Engineer: The target is tRNA-specific adenosine deaminase, or possibly one domain of it: MNNEKIKESGLKEIAKIGLENEKISRWRTRLLDYKFNDAYPDDKYVWLTNVLALKGVNSGNFGVGCILVDVYGNVVVQGHNEVFHPYFRSDRHAEMVVMDEFEDIQLDISKIQFTLYTSLESCPMCFVRLITSGVNKVLYASPDMTGGMVREKKNLPQFWLDLYEGKVFSQARCSQELINAANEIFHLNVDELIKKIKNIHAMKKRS

The starting binder is a nanobody, numbered sequentially along its chain: QVQLQESGGGLVQAGGSLRLSCAASGNRRDIRVIGWYRQAPGKEREFVAAINSTGYTKYADSVKGRFTISRDNAKNTVYLQMNSLKPEDTAVYYCASGGERYWGQGTQVTVSS

Folding the sequences together gives this model.
């Protein structure tokens, strides 16, 4: 898929982002105005994950976007975090959303290699899901210094490291501007959403 | 809750065409992938075609080039255009969503020789 097709896809998603929140509107404008840097092979894909991450924030979810791309460069699946909306599901991280949809349609994963792009380094849950899924390559934009597992994978039990063999989970090759954008978009609402999770845990403790 | 309603089945001569529709309602998470399956009397249900939220499609080898799946996301409706129909395409056609978790009631397609 060429730059024009990726840009067109992202513009359709940007059009769905509301303008009521000032911080979201600022990022909407910055993503709309971003010009792909063709010196980086992953730039357009990371840009699209950032658009989806902002869409996640706009919907009241964590700001993480994710896409699955085939060997021809086509975006086969796209999504964002859905932990809080449309209803609470603790497992609906962006990677899980994308892989659920992919597995619902895929009938022949052994013949086609796929790359998953995510705006934020995958957590332990998503890392293990991706290892077992058959996805060959996982590229993240922003490291997650508190919850990311890719850079900490050697701390996993050996069974998972053995299953990881032959796969590539690493940072995407994109502009620093897009890496910074991924991090900043995630942080737009993360403190608020962590408070919501803590409230859910406290309510279960009292009942 | 997901509800799926098929329509457009009927009797057609070999070489003819039919267009099936699957109207879907429910949580958008559960209707992102919609597929068509078919079951002839005394045979196992088999996959026909599927489409996801971005328009990515998959077809069974037996229908490639003859059937086309498409969707209208605004109406949450998926279509199966069936051309060059053969007697072996005779079956009850079902739409399903969520990777076969939810099923419609089916619509009969009969192709006479």
């Amino acid at each position: 898929m060429n730059n024009e097709k990726i840009k067109e896809s992202g513009l359709k998603e940007i059009a769905k982002i509301g303008l009521e929140n000032e911080k979201i509107s600022r990022w909407r404008t910055r993503l709309l105005d971003y010009k792909f840097n063709d010196a980086y092979p992953d730039d357009k894909y990371v840009w699209l994950t950032n658009v989806l991450a902002l869409k996640g924030v706009n919907s009241g979810n964590f700001g993480v976007g994710c896409i699955l791309v085939d060997v021809y460069g086509n975006v086969v699946v796209q999504g964002h975090n859905e932990v809080f909306h449309p209803y609470f599901r603790s497992d609906r991280h962006a990677e899980m959303v994308v892989m659920d949809e992919f597995e619902d349609i895929q009938l022949d994963i052994s013949k086609i290699q796929f790359t998953l792009y995510t705006s934020l380094e995958s957590c332990p849950m998503c890392f293990v899901r991706l290892i077992t899924s058959g996805v060959n390559k996982v590229l993240y934009a922003s490291p997650d210094m508190t919850g990311g597992m890719v850079r900490e994978k050697k701390n996993l039990p050996q069974f998972w490291l053995d299953l990881y063999e032959g796969k590539v989970f690493s940072q995407a090759r994109c502009s620093q501007e897009l890496i910074n954008a991924a991090n900043e978009i995630f942080h737009l609402n993360v403190d608020e959403l962590i408070k919501k999770i803590k409230n859910i845990h406290a309510m279960k403790k009292r009942s | 809750q997901v509800q799926l309603q098929e329509s457009g089945g009927g009797l057609v001569q070999a070489g003819g065409s039919l267009r099936l529709s699957c109207a879907a309602s429910g949580n958008r998470r559960d209707i992102r992938v919609i597929g068509w399956y078919r079951q002839a009397p005394g045979k196992e249900r088999e996959f026909v075609a599927a489409i996801n939220s971005t328009g990515y499609t998959k077809y069974a080898d037996s229908v490639k080039g003859r059937f086309t799946i498409s969707r209208d996301n605004a109406k949450n409706t998926v279509y199966l255009q069936m051309n060059s129909l053969k007697p072996e395409d005779t079956a009850v056609y079902y739409c399903a969503s969520g990777g076969e978790r939810y099923w419609g009631q089916g619509t009969q397609v009969t192709v006479s020789s």

Analyst: All structures and binding outcomes here are computed predictions, with no experiment behind them.

Engineer: Does K58→R, in the binder's CDR2, raise, lower or preserve binding?

Analyst: It raises predicted binding, and this mutant becomes the reference. The lysine rests against target L107. Arginine keeps that contact, adds packing on Q106 and hydrogen-bonds to the backbone of I105. Its longer reach and broad, hydrogen-donating tip probably suit this spot, where a target helix gives way to a loop.

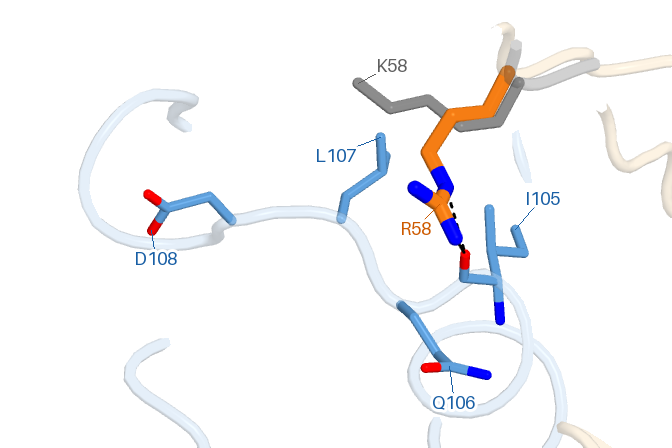
K58→R beside target I105, Q106 and L107, with the old side chain gray, the new one orange and target residues blue. Throughout, dashed lines are the polar contacts of just the one model drawn; the discussion ignores those that don't recur across predictions.

Engineer: Is G98→A, in CDR3, beneficial, detrimental or neutral?

Analyst: Detrimental in the prediction, so glycine stays. Either residue only grazes target D104. Elsewhere, binder R101 loses its salt bridge to D104, and binder N27 and R29 lose hydrogen bonds to target Y87. Even a methyl group may disturb a loop shape that glycine allows.

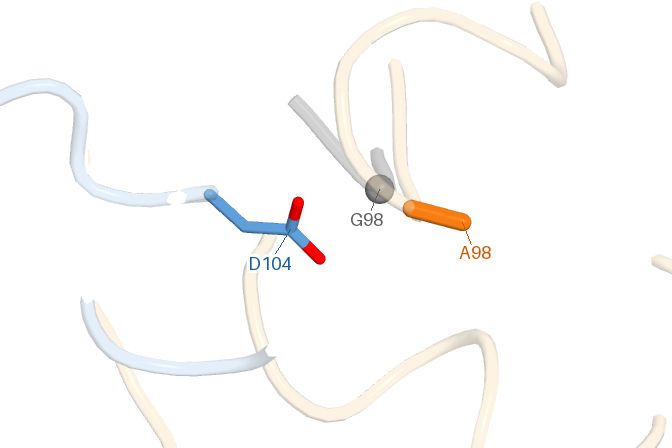
G98→A near target D104.

Engineer: What is the verdict on V33→M in CDR1, N52→D in CDR2 and G99→Q in CDR3 together?

Analyst: Strongly detrimental to predicted binding, and none is kept. The mutant has no reliable docked position. In the reference, binder V33 sits against target E101, D104 and I105, N52 hydrogen-bonds to E101 and the V76 backbone, and G99 skims D104 and Q106. Aspartate could repel E101, and the larger residues could crowd the site, but the blame can't be separated.

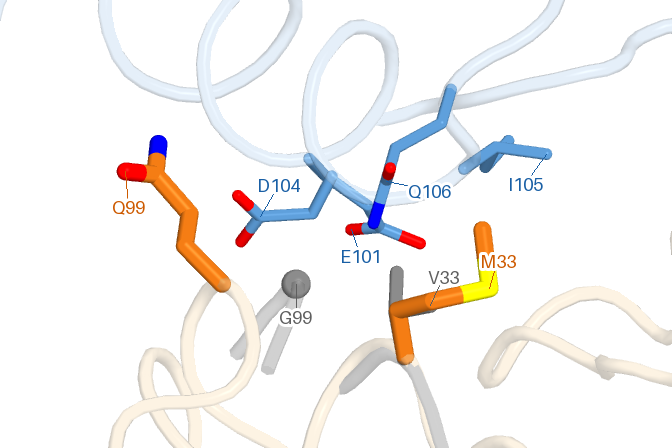
G99→Q and V33→M laid onto the reference pose, with target E101, D104, I105 and Q106.

Engineer: Suppose CDR2 carries T54→I. Would the binder be poorer?

Analyst: No, it is predicted to be better, and this is the new reference. Threonine hydrogen-bonds to the backbone of target V76 and contacts V77 and Q78. Isoleucine gives up that bond but lies along the whole stretch from V75 to Q78, while binder N27 gains packing on target Y87. A larger nonpolar side chain seems to suit this valine-rich strand.

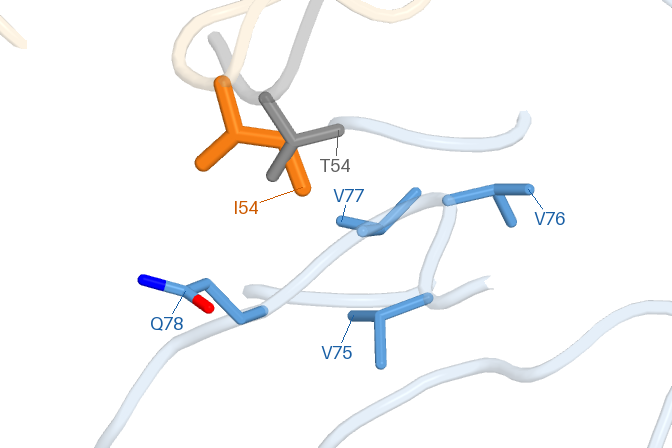
T54→I against target V75, V76, V77 and Q78.

Engineer: Is G98→K a favourable change?

Analyst: No, it is computed to be unfavourable and is dropped. Despite its positive charge, lysine makes only glancing contact with target D104, as glycine does. Binder N52 comes off target I105, and the salt bridge from binder R101 to D104 disappears. Alanine costs that bridge too, which suggests the loop works best without a side chain here.

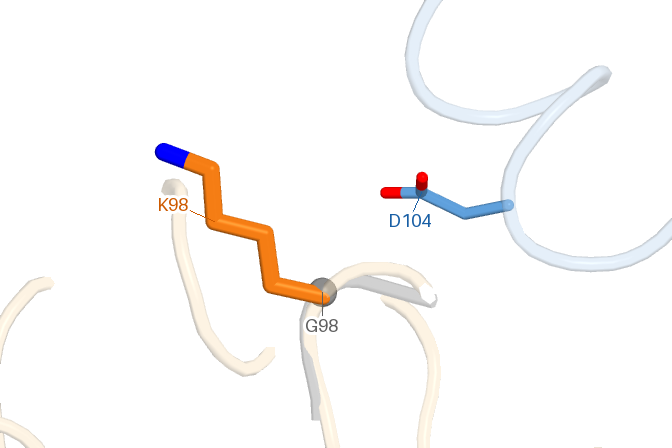
G98→K near target D104.

Engineer: How does V33→T stack up against the reference?

Analyst: Behind it in predicted binding, so valine stays. Valine lies against E101, D104 and I105 on the target helix, while threonine holds only D104 and I105. Binder N52 also loses its hydrogen bond to E101 and its contact with I105. Since the two side chains are similar in shape, valine's nonpolar character is probably what matters.

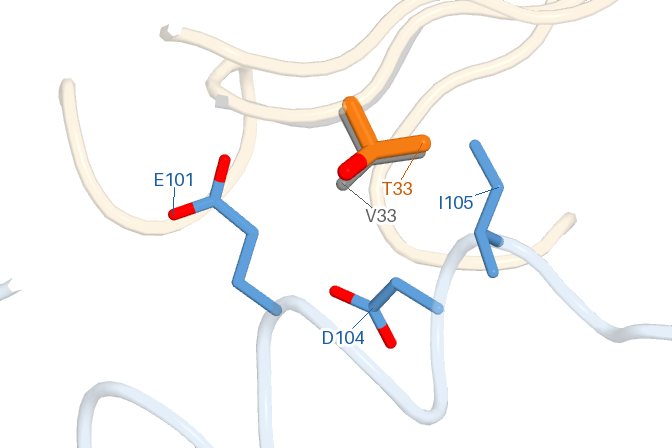
V33→T against target E101, D104 and I105.

Engineer: Take R29→Y in CDR1 with G55→S and Y56→F in CDR2. Does binding rise, fall or hold?

Analyst: Predicted binding rises, and all three enter the reference. Binder R29 has a salt bridge to target E82 and hydrogen bonds to the E82 and Y87 backbones, but sits near the like charges of R89 and R92. Tyrosine trades all that for packing on E82, P86, Y87 and R92. Position 55 makes no lasting contact either way, and F56 covers target V76, I105 and L107 as tyrosine does. Binder E100 loses a hydrogen bond to target Q106. Relief of repulsion or a more hydrophobic ring at 56 could help, but neither is isolated.

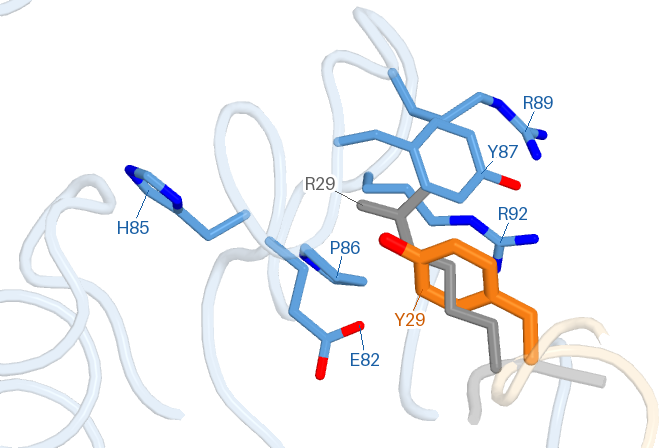
R29→Y among target E82, P86, Y87, R89 and R92.

Engineer: Which label fits D30→E in CDR1: beneficial, detrimental or neutral?

Analyst: Neutral by prediction, and the reference keeps aspartate. Neither acid settles against the target, so lengthening the side chain has little to act on. Binder Y37, in the framework, loses a hydrogen bond to target Q106 without evident cost.

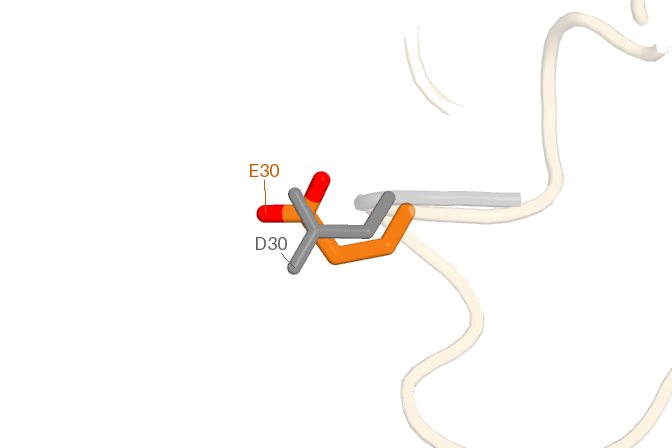
D30→E, with no target residue close enough to be drawn.

Engineer: And the verdict on R58→Y?

Analyst: Detrimental to modelled binding, so arginine remains. Arginine spans target I105, Q106 and L107 and hydrogen-bonds to the I105 backbone, whereas tyrosine merely leans on I105. Binder F47 picks up L107, but Y37 loses its bond to Q106, and N52 loses its bond to target E101 and its packing on I105. The rigid ring seems unable to follow this surface as arginine does.

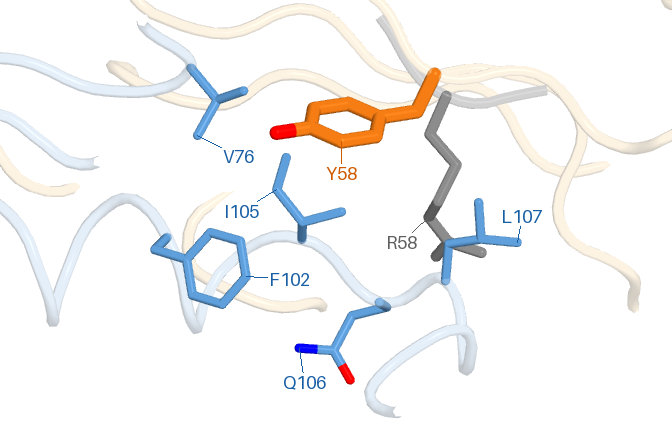
R58→Y beside target I105, Q106 and L107.

Engineer: With R28→D in CDR1, would binding be poorer?

Analyst: No, the prediction is better, and this mutant becomes the reference. Arginine contacts target P86, while aspartate has no stable partner. Neighbouring binder Y29 moves from P86 and Y87 onto target V97 and D100, hydrogen-bonding to D100. The gain looks indirect: the loop may settle differently, or benefit from less positive charge near target R89 and R92.

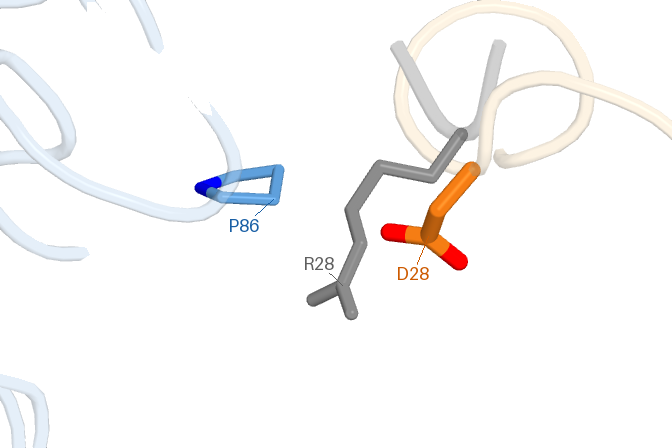
R28→D near target P86.

Engineer: Would R32→S, also in CDR1, be favourable?

Analyst: No, it is predicted to be very unfavourable, and arginine stays. Binder R32 forms a salt bridge with target E82 and lies against E101. Serine loses the bridge and hardly reaches E101, while binder Y29 loses its packing on target V97 and its bond to D100. This acidic patch appears to need a long, positive side chain.

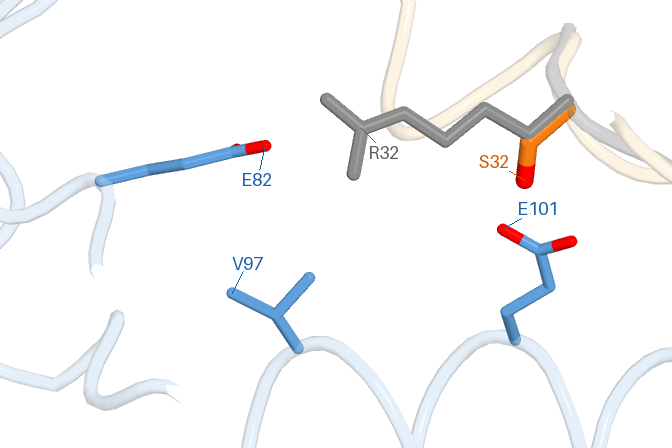
R32→S with target E82, V97 and E101.

Engineer: Where does R32→H stand relative to the reference?

Analyst: Behind it in the prediction, though less drastically than serine, and it isn't kept. Histidine still packs on target E101 and finds a hydrogen bond to D104, which may soften the loss. But it is shorter than arginine and mostly uncharged, and the E82 bridge is gone. Binder Y29 again loses its V97 contact and D100 bond.

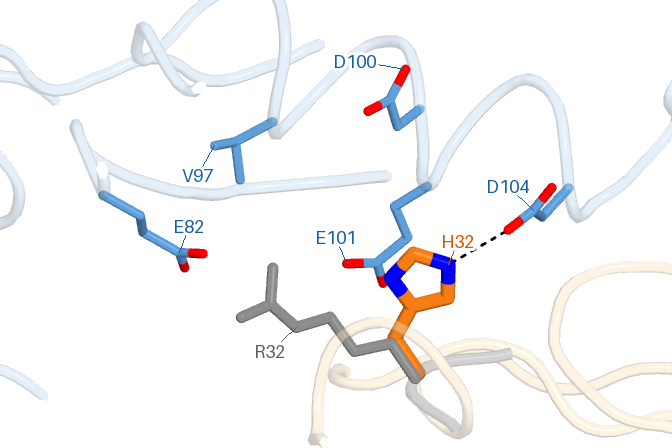
R32→H among target E82, V97, D100, E101 and D104.

Engineer: Does Y29→A strengthen, weaken or preserve binding?

Analyst: It roughly preserves predicted binding, and the reference keeps tyrosine. The ring packs on target R92, V97 and D100 and hydrogen-bonds to D100. Alanine only brushes R92, and binder R32 now sits near that like charge. The contacts don't explain why this costs so little. It does caution against crediting the earlier gains to the tyrosine's contacts.

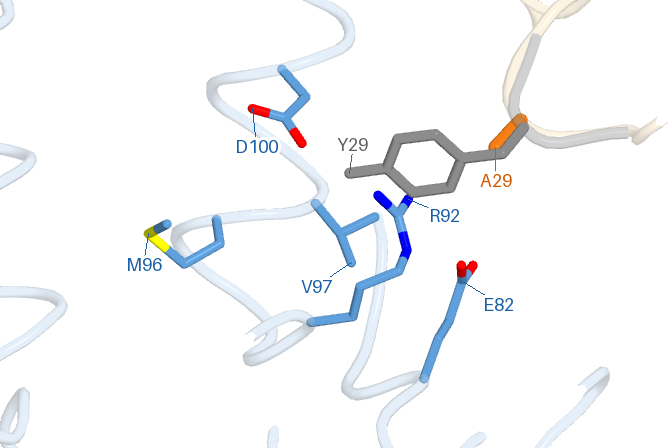
Y29→A near target R92, V97 and D100.

Engineer: How would you label Y29→F, I31→K and F56→Y together?

Analyst: Highly detrimental in the prediction, so all are discarded. Binder F29 keeps none of the tyrosine's contacts, and Y56 holds target V76 and L107 but loses I105. K31 bridges to target E82, where isoleucine has no steady contact, while binder R32 loses both E82 and E101. Binder R101 loses target D104, though binder E100 bonds to Q106. Lysine may be displacing R32 from its partner, but no substitution can be singled out.

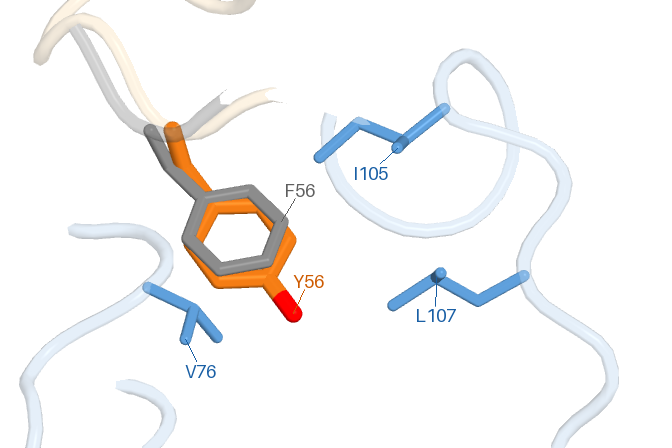
F56→Y against target V76, I105 and L107.

Engineer: Your verdict on N27→F in CDR1, R58→S in CDR2 and R101→K in CDR3?

Analyst: Detrimental, as computed, and the reference stands. Binder N27 packs on and hydrogen-bonds to target Y87, which phenylalanine scarcely meets. S58 keeps a bond to the I105 backbone and contact with L107, but no longer packs on I105 or Q106. K101 loses the salt bridge to target D104, and binder Y29 loses packing on V97 and D100. New contacts from binder F47 and E100 to Q106, and from A50 to I105, apparently don't compensate. Each substitution's share is unknown.

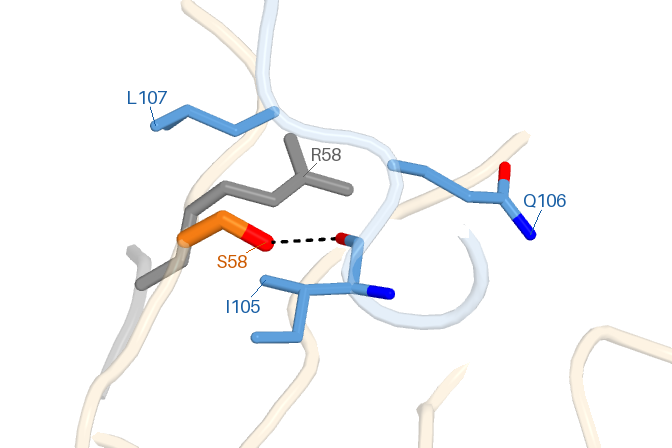
R58→S beside target I105, Q106 and L107.

Engineer: Suppose R32→G, R58→Y and G99→A are all present. Is the binder poorer?

Analyst: Yes, it is expected to be far poorer, and none is carried forward. No dependable binding arrangement emerges. The mutant removes the arginine that bridges to target E82 and the one that grips I105 through L107, and adds a methyl near D104 and Q106. R58→Y hurts alone, as do the other replacements of R32, so the losses plausibly compound. Alanine's part is unclear.

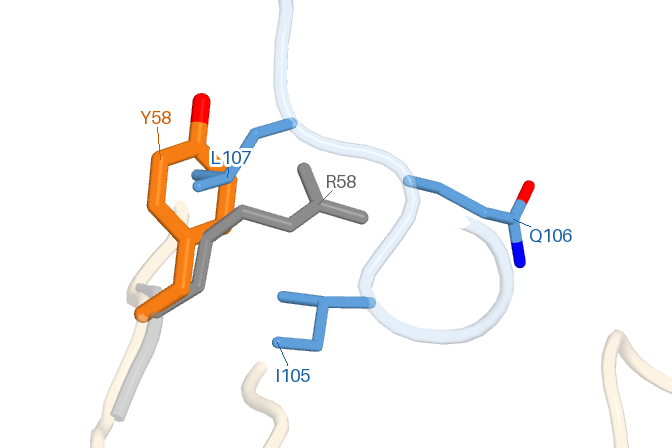
R58→Y laid onto the reference pose, with target I105, Q106 and L107.

Engineer: Is N27→S on its own favourable?

Analyst: It is predicted to be neither favourable nor harmful, so asparagine stays. The shorter serine gives up the hydrogen bond and packing with target Y87, which suggests that this contact contributes little.

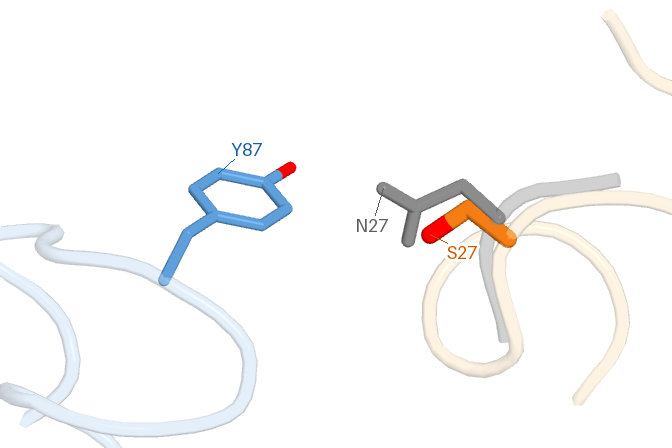
N27→S near target Y87.

Engineer: Which design is best overall?

Analyst: The one carrying R28→D, R29→Y, T54→I, G55→S, Y56→F and K58→R. Its predicted binding is far better than the start's, and its interface is modelled with confidence. Its sequence is: QVQLQESGGGLVQAGGSLRLSCAASGNDYDIRVIGWYRQAPGKEREFVAAINSISFTRYADSVKGRFTISRDNAKNTVYLQMNSLKPEDTAVYYCASGGERYWGQGTQVTVSS

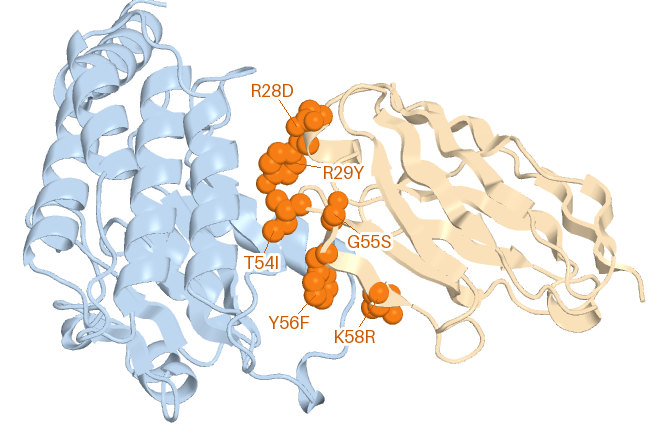
The final complex, with the target pale blue, the binder pale orange and side chains that differ from the start as orange spheres.

Engineer: What does this target want from a binder?

Analyst: The predictions favour a long positive side chain at binder position 32, with arginine reaching target E82, and a small nonpolar valine at 33 against the helix bearing E101, D104 and I105. In CDR2 they favour hydrophobic isoleucine at 54 along target V75 to Q78, and arginine at 58 across I105 to L107. Position 28 does better with aspartate than arginine, apparently indirectly.

Other contacts look worth keeping, though no mutant tests them alone: binder N52 and S53 hydrogen-bonding to target E101, F56 covering V76, I105 and L107, and binder R101 bridging to D104. Binder positions 27, 29 and 30 tolerate the single substitutions tried.

The predictions argue against replacing binder R32, making 33 polar, putting tyrosine at 58, or adding a side chain at G98, where both replacements cost the salt bridge to target D104.